# Shaping an antibody against elongation factor 1-delta

The target is animal elongation factor 1-delta, a nucleotide exchange factor in protein synthesis, possibly represented here by a single domain. Its site spans an acidic helix, neighbouring strands and loops that mix acidic and aromatic residues.

Target sequence: MRIGRPKKPVLIAKSSILLVCKPWDDETDMAKLEECVRSVQADGLLWGTSKLVPVGYGIRKLQIACVVEDDKVGTDLLEEEITKFEDYVNPEWIAAFNKI

Starting antibody Fv: VH: QVQLQESGPGLVKPSETLSLTCTVSGYSIGSFSFLGWIRQPPGKGLEWIGSIYSSGRTYYNPSLKTRVTISVDTSKNQFSLKLSSVTAADTAVYYCARLGKIISEGEPGTDKDRYIWGQGTMVTVSS VL: QSALTQPPSASGSPGQSVTISCTGTSSDVKIGGSVSWYQQHPGKAPKLMIYEISKRPSGVPDRFSGSKSGNTASLTVSGLQAEDEADYYCSSYQRKNRLVFGGGTKLTVL

Predicted starting complex, target first:
Amino acid sequence: MRIGRPKKPVLIAKSSILLVCKPWDDETDMAKLEECVRSVQADGLLWGTSKLVPVGYGIRKLQIACVVEDDKVGTDLLEEEITKFEDYVNPEWIAAFNKI
Amino acid sequence: QVQLQESGPGLVKPSETLSLTCTVSGYSIGSFSFLGWIRQPPGKGLEWIGSIYSSGRTYYNPSLKTRVTISVDTSKNQFSLKLSSVTAADTAVYYCARLGKIISEGEPGTDKDRYIWGQGTMVTVSS
Amino acid sequence: QSALTQPPSASGSPGQSVTISCTGTSSDVKIGGSVSWYQQHPGKAPKLMIYEISKRPSGVPDRFSGSKSGNTASLTVSGLQAEDEADYYCSSYQRKNRLVFGGGTKLTVL
Repeated sequence: MRIGRPKKPVLIAKSSILLVCKPWDDETDMAKLEECVRSVQADGLLWGTSKLVPVGYGIRKLQIACVVEDDKVGTDLLEEEITKFEDYVNPEWIAAFNKI
Repeated sequence: QVQLQESGPGLVKPSETLSLTCTVSGYSIGSFSFLGWIRQPPGKGLEWIGSIYSSGRTYYNPSLKTRVTISVDTSKNQFSLKLSSVTAADTAVYYCARLGKIISEGEPGTDKDRYIWGQGTMVTVSS
Repeated sequence: QSALTQPPSASGSPGQSVTISCTGTSSDVKIGGSVSWYQQHPGKAPKLMIYEISKRPSGVPDRFSGSKSGNTASLTVSGLQAEDEADYYCSSYQRKNRLVFGGGTKLTVL
């Protein structure tokens, strides 16, 4: 007989993710950048609130939140899909993860 | 503490393939890493060779693209460079680097370790 | 020819300020929000001094500052010290995820 660890009530493991998407320059259409990011759809992915954060020099970053179901949405999915928007997002974008 | 360390042969014969490995310690490269190779010929400037996301998507300097392969092995926490058909012009110090990090080391804006370079390894192409 | 143009040399006396420029060389090479500056002493790996145009990593003195105007980024070293004598490189990401470096500037402290 295997001894299992105690289980909580049925809950789906989730993480909160805050993405910081960086444009190429001050002429990058930030509304289109956000539209591209929000166009990423997957079962277990829910986009949340966003804001534009000034860096100075006319440049802003997109800070956007989402919640993912851990067993459905892997970090590699978000990386692959976000990096496809090469007209808008440079490779220095940042993600912050917090388990919920 | 995050560290990157280049390894591989210091001497490569002309027409052969230069092969280097970067071993990463202090974090897992399997999560949102943008990793790259940069070189510097003796007495000359820095030249970007190419970059790879931890997912395997690559980007190469157009001047080297036909000869370059960069790959990642997340199970070994390593990424690699292969540069084929080398000549004396490929003699340089080769650096591996983390050129961007997508996964948080903490709160947003905590990015002081995002740009980390290895110590470099000299590769000489000579008969 | 580098995609980013830097003066090949710059100099100043101790205590003075020196500014090193980094300019895109064509319409396809634009200075954006991803400008970094590296200091390199002989025989050493490059050290990051500035990222995202004007941000300093922890441990870099505040006498190093960065700025941008139009298609030119600038590194300013104020209160110049002998240890600042080094090569300085700018870098910037370009579209198609290409990383470009300037040709380098040799800073001499007189």

All structures and binding effects described here come from computation, and none has been measured. Antibody residues are marked HC (heavy chain) or LC (light chain) and numbered sequentially along each chain; unmarked residues are the target's. Each mutant is built on the best design so far and compared with it.

## The acidic helix and nearby loops

The first mutant combines HC R57P, HC Y59P and LC K55R. HC R57 forms a salt bridge with E80, HC Y59 hydrogen-bonds to E86, and LC K55 lies near the like-charged K61. The mutant is predicted to bind worse. None of the new residues keeps a stable contact, and the antibody repositions. Proline cannot donate hydrogen bonds and may also distort the backbone.

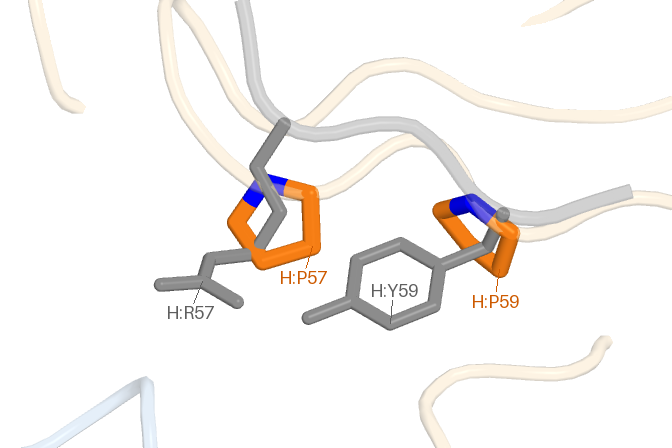
HC R57P and HC Y59P, with the old binder laid onto the new pose, old side chains gray and new ones orange; target residues, blue in other close-ups, are too distant to appear. The close-ups each come from a single predicted structure, whose polar contacts are dashed; the description keeps to bonds found in a majority of the models.

Next come HC S55T, HC L99I, HC S104D and LC G32E. HC S55 hydrogen-bonds to E79 and HC S104 to the A95 backbone, while HC L99 grazes E92 and LC G32 grazes W24, D25 and I59. Predicted binding is about the same. HC T55 meets E80 and HC D104 meets F97, but LC E32 sits beside the like-charged D25, so gains and losses may cancel.

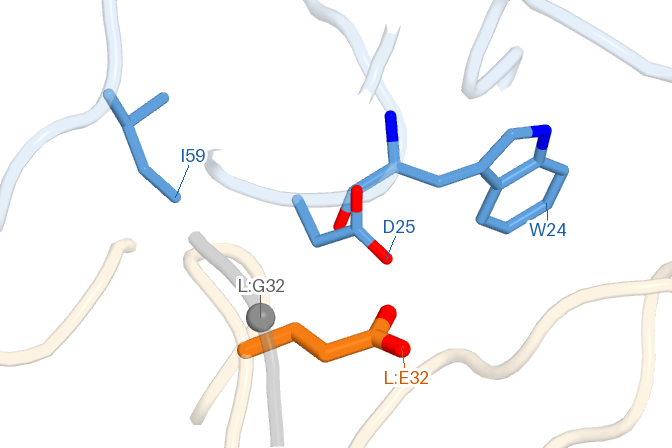
LC G32E beside W24, D25 and I59.

LC G33I and LC R95M replace a glycine bonded to the W24 backbone and an arginine that touches W24, pairs with D25 and bonds to the D87 backbone. Binding is predicted to change little. Isoleucine keeps the backbone bond and reaches V55 and I59, perhaps offsetting the lost salt bridge, while methionine rests on W24 and D87.

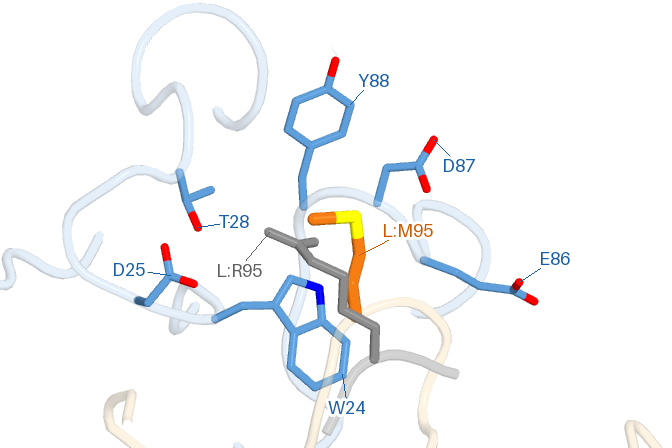
LC R95M near W24, D25 and D87.

HC Y53F, HC S55T and HC Y115V alter a ring lying on E79, T83 and P91, a hydrogen bond to E79 and another to E92. Again, predicted binding holds level. HC F53 retains T83 and P91, HC T55 bonds to E80, and HC V115 loses contact. Neither tyrosine hydroxyl appears essential.

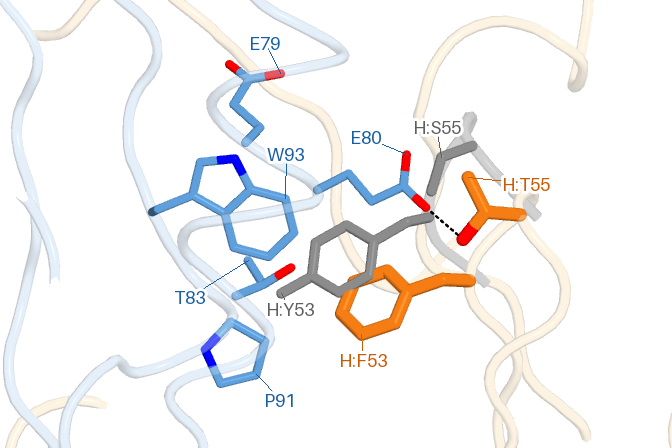
HC Y53F and HC S55T with E79, E80, T83 and P91.

## The A95 strand and the W24 loop

The starting design next receives HC S104I, HC D111E, LC G32P and LC S34D. HC S104 bonds to the A95 backbone; the others only brush the target, HC D111 at K22 and I94, LC G32 around W24, and LC S34 at N90 and E92. This combination is predicted to bind worse. Backbone bonds to A95 vanish, and LC D34 pairs with K22 but crowds the like-charged E92. Either could contribute.

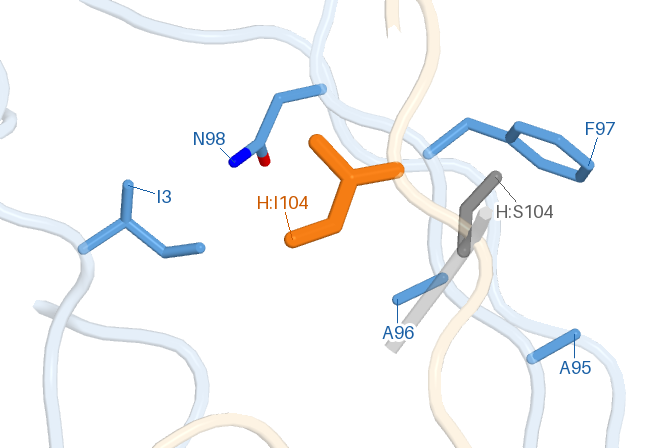
HC S104I beside A95, A96 and F97.

Another mutant carries HC F32L, LC S34T and LC I53K. HC F32 lies among T75, L78, E79, W93 and A95, LC S34 skims N90 and E92, and LC I53 rests on Y57. It is predicted to bind far worse. The antibody cannot be placed reliably, so no contacts are available to explain why.

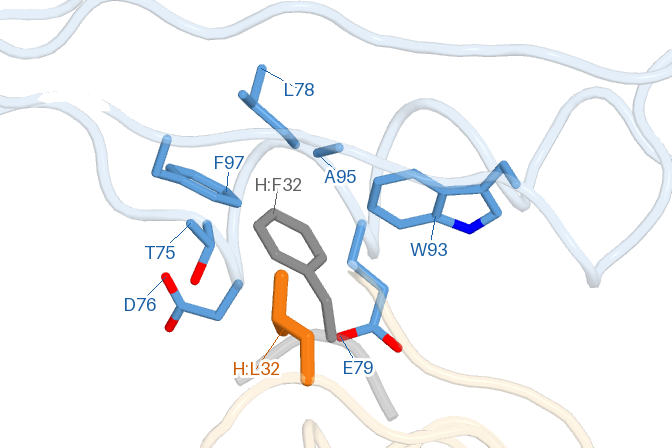
HC F32L with nearby T75, L78, E79, W93 and A95.

HC I102F, HC Y115H, LC G33I and LC Y93L are tried together. HC I102 touches W93 and bonds to the A95 backbone, HC Y115 bonds to E92, LC G33 bonds to W24, and LC Y93 covers P91 and E92. The mutant is predicted to bind better and becomes the best design so far. In an altered pose, HC F102 settles among L19, T75, E79, I94 and A96. HC H115 adds W93, LC I33 adds K22 and I59, and LC L93 adds W24. Broader nonpolar packing probably helps, though no single swap can be credited.

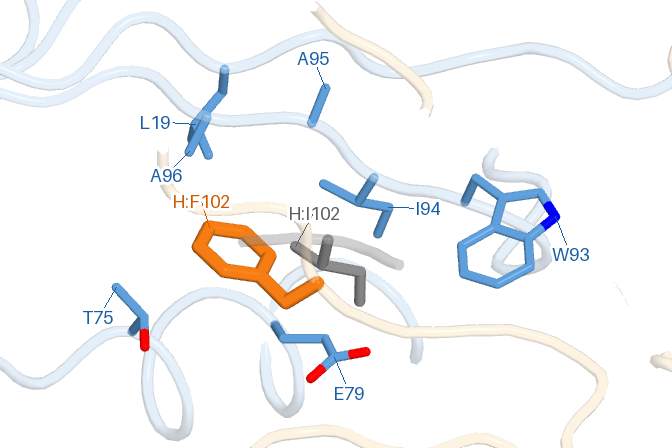
HC I102F among L19, T75, E79, I94 and A96.

Onto this design go HC G100K, HC G109A, LC I33F and LC S34I. HC G100 grazes E92 and W93, HC G109 is out of contact, LC I33 touches K22, W24 and I59, and LC S34 now hydrogen-bonds to N90 and E92. The result is predicted to bind worse. HC K100 reaches P91 and E92, and LC F33 reaches V55, but LC I34 cannot make serine's bonds and HC F102 leaves L19 and I94. The added bulk may fit poorly.

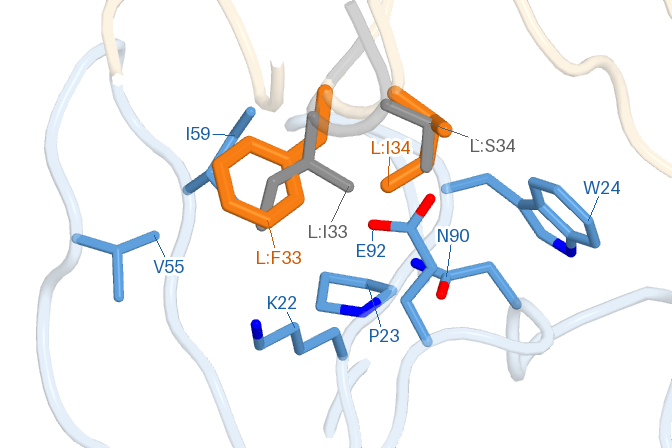
LC I33F and LC S34I near K22, W24, I59, N90 and E92.

HC S31R, LC K30R and LC R95P change a serine clear of the target, a lysine against D25, D26 and E27, and an arginine resting on W24 and D87. No real change in binding is predicted. HC R31 finds no partner, LC R30 pairs with the acidic loop and LC P95 still touches W24, apparently preserving what matters.

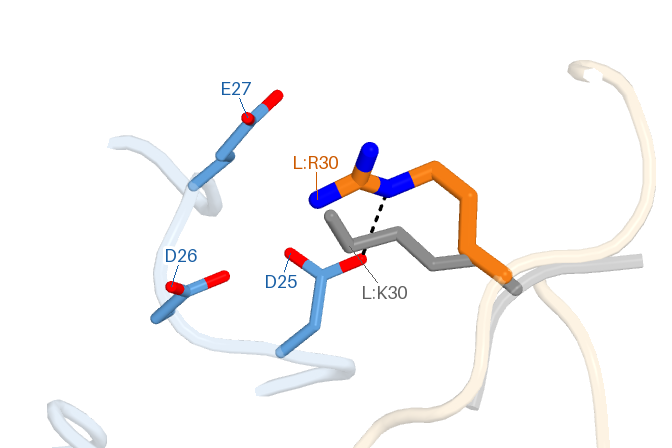
LC K30R facing D25, D26 and E27.

## The surface around P91 and W93

In HC Y53F, HC L99F and HC K101G, the outgoing tyrosine covers T83 and P91, the leucine skims E92 and W93, and the lysine leans on W93. This mutant is predicted to bind better and is carried forward. HC F53 keeps the same partners, while the backbones of HC F99 and HC G101 bond to W93 and I94, respectively. Since HC Y53F appeared earlier in a neutral mutant, a closer fit of CDR-H3 along the strand is the likelier explanation.

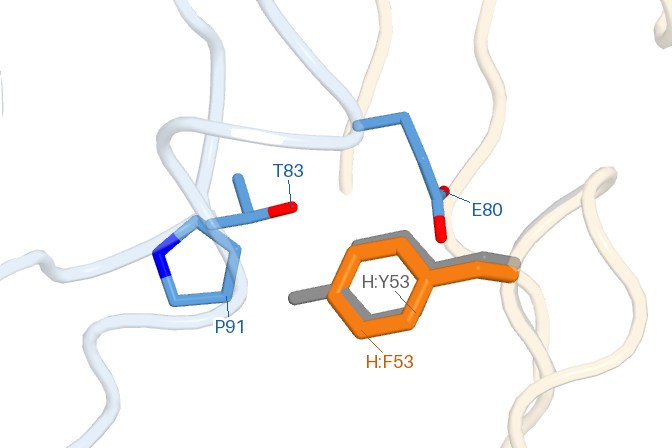
HC Y53F near E80, T83 and P91.

LC K30Q, LC I53F and LC L93Y follow, replacing the lysine paired with the acidic loop, the isoleucine on Y57 and the leucine on W24, P91 and E92. Together they are predicted to bind worse. LC F53 keeps Y57, but LC Y93 loses E92 and LC Q30 merely brushes D25. The missing positive charge is a plausible cause.

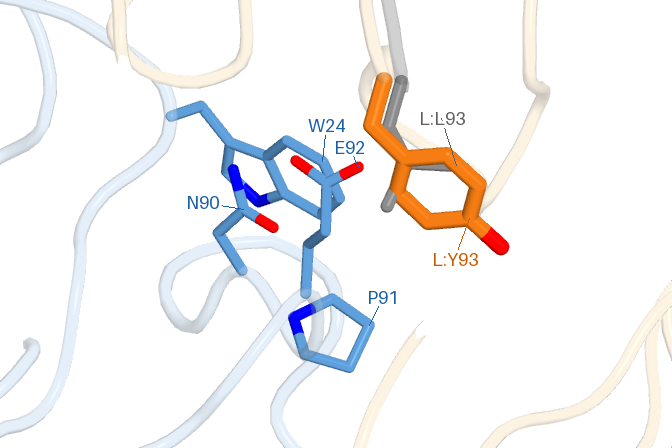
LC L93Y with W24, N90, P91 and E92.

HC G30V and HC Y59I replace a glycine grazing D76 and the tyrosine bonded to E86. Predicted binding stays much the same. Valine also just grazes D76, and isoleucine loses E86. That bond seems dispensable, which points toward HC R57P or backbone strain as the first mutant's problem.

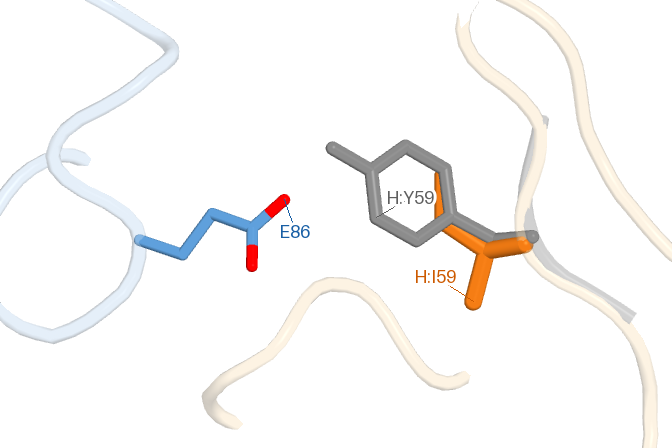
HC Y59I near E86.

## Where the helix meets the strand

HC F32L is now combined with HC S104Q. Here HC F32 touches E79, T83 and I94, and HC S104 skims A96. The prediction is essentially unchanged binding. Leucine keeps only E79, and glutamine brushes A96 and N98, so the ring looks unnecessary in this background.

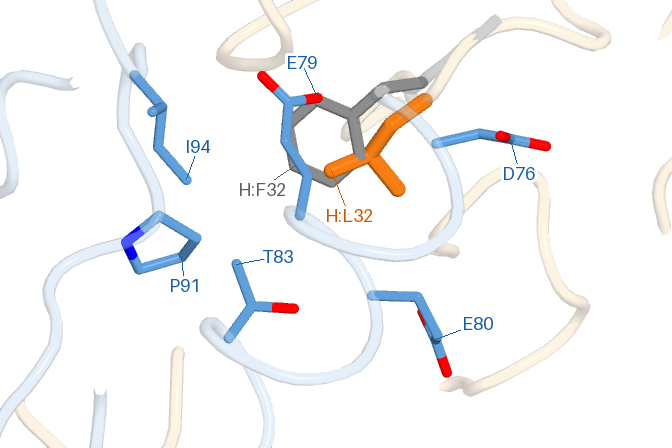
HC F32L near E79, T83 and I94.

HC F32G removes that same ring, alongside LC R95M, which replaces an arginine currently touching W24, D25, T28 and D87. The pair is predicted to bind better and becomes the best design so far. Methionine lies on W24 and D87. Glycine makes little contact, but the HC S31 backbone now bonds to T75 and D76, and the HC S33 backbone to E79. Glycine may let CDR-H1 approach the helix, although its effect is not isolated.

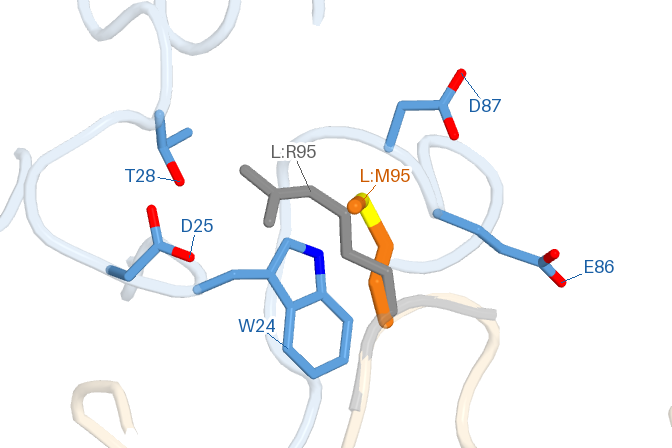
LC R95M with W24, D25, T28 and D87.

HC F102L, LC S34A and LC L93F alter the ring nestled among L19, T75, L78, E79 and I94, the serine bonded to E92, and the leucine on W24, P91 and E92. This mutant is predicted to bind worse. LC F93 keeps its partners, but alanine loses the hydrogen bond and HC L102 trades its packing for a backbone bond to A95. Leucine may be too small for this hollow.

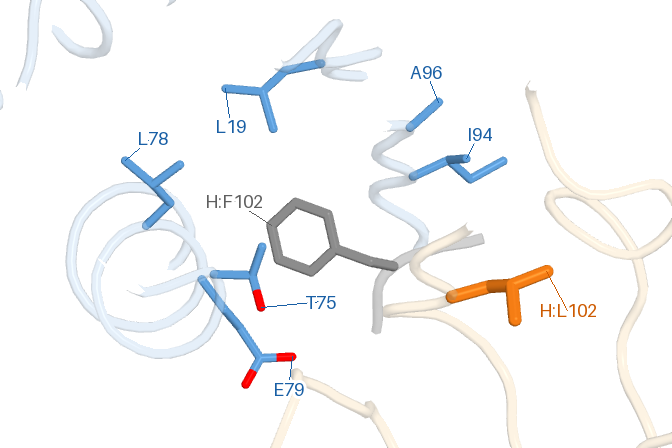
HC F102L among L19, T75, L78, E79 and I94.

HC G32F, HC G101K and LC L93Y restore starting residues. HC G32 skims D76 and E79, HC G101 bonds to the I94 backbone, and LC L93 spans W24, P91 and E92. The reversion is predicted to bind worse. Although HC F32 lies along the helix and HC K101 pairs with E79, the backbone bonds from HC S31, HC S33 and HC G101 disappear, and LC Y93 keeps only E92. Larger side chains probably hold the loops away.

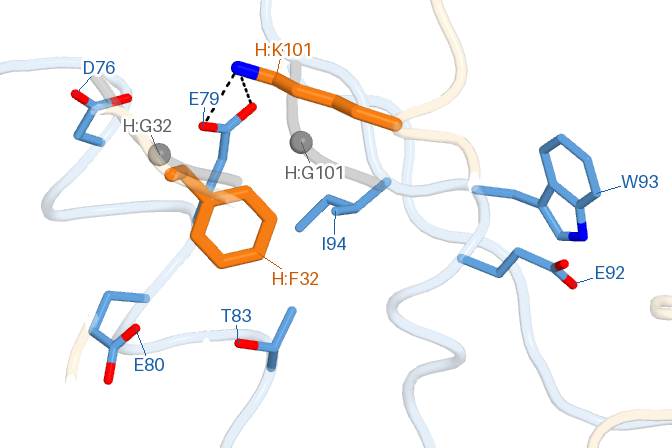
HC G32F and HC G101K near D76, E79, W93 and I94.

## The whole interface

The overall best carries HC F32G, HC Y53F, HC L99F, HC K101G, HC I102F, HC Y115H, LC G33I, LC Y93L and LC R95M. It is predicted to bind far better than the start, with a confidently modelled interface.

Final design: VH: QVQLQESGPGLVKPSETLSLTCTVSGYSIGSGSFLGWIRQPPGKGLEWIGSIFSSGRTYYNPSLKTRVTISVDTSKNQFSLKLSSVTAADTAVYYCARFGGFISEGEPGTDKDRHIWGQGTMVTVSS VL: QSALTQPPSASGSPGQSVTISCTGTSSDVKIGISVSWYQQHPGKAPKLMIYEISKRPSGVPDRFSGSKSGNTASLTVSGLQAEDEADYYCSSLQMKNRLVFGGGTKLTVL

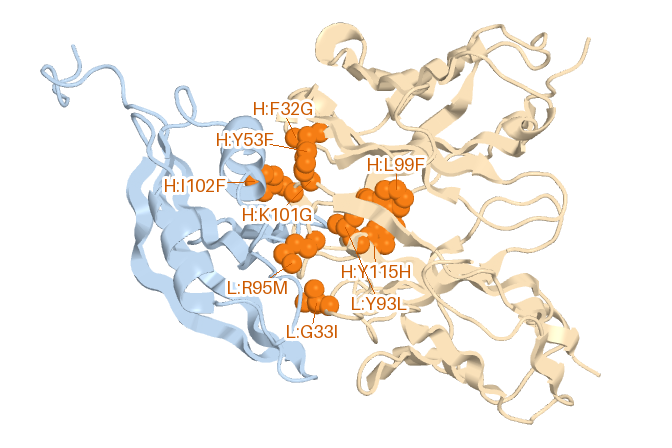
The final complex, with the target pale blue, the binder pale orange and side chains that differ from the start as orange spheres.

Because swaps came in groups, preferences at single positions remain inferences. The predictions favor an aromatic ring at HC 102 between the target's helix and strands, with glycines at HC 32 and HC 101 that let the backbone bond to the helix and to I94. They also favor a ring at HC 53 over P91 and moderately sized nonpolar side chains at LC 33, LC 93 and LC 95 around W24.

Among polar contacts, the predictions support keeping a positive charge at LC 30 for D25, D26 and E27, arginine at HC 57 for E80, and serine at LC 34 for E92; every mutant replacing that serine is predicted to bind worse. They argue against paired prolines at HC 57 and HC 59, returning to an aromatic ring at LC 93, and bulk that gains side-chain contacts at the expense of backbone hydrogen bonds.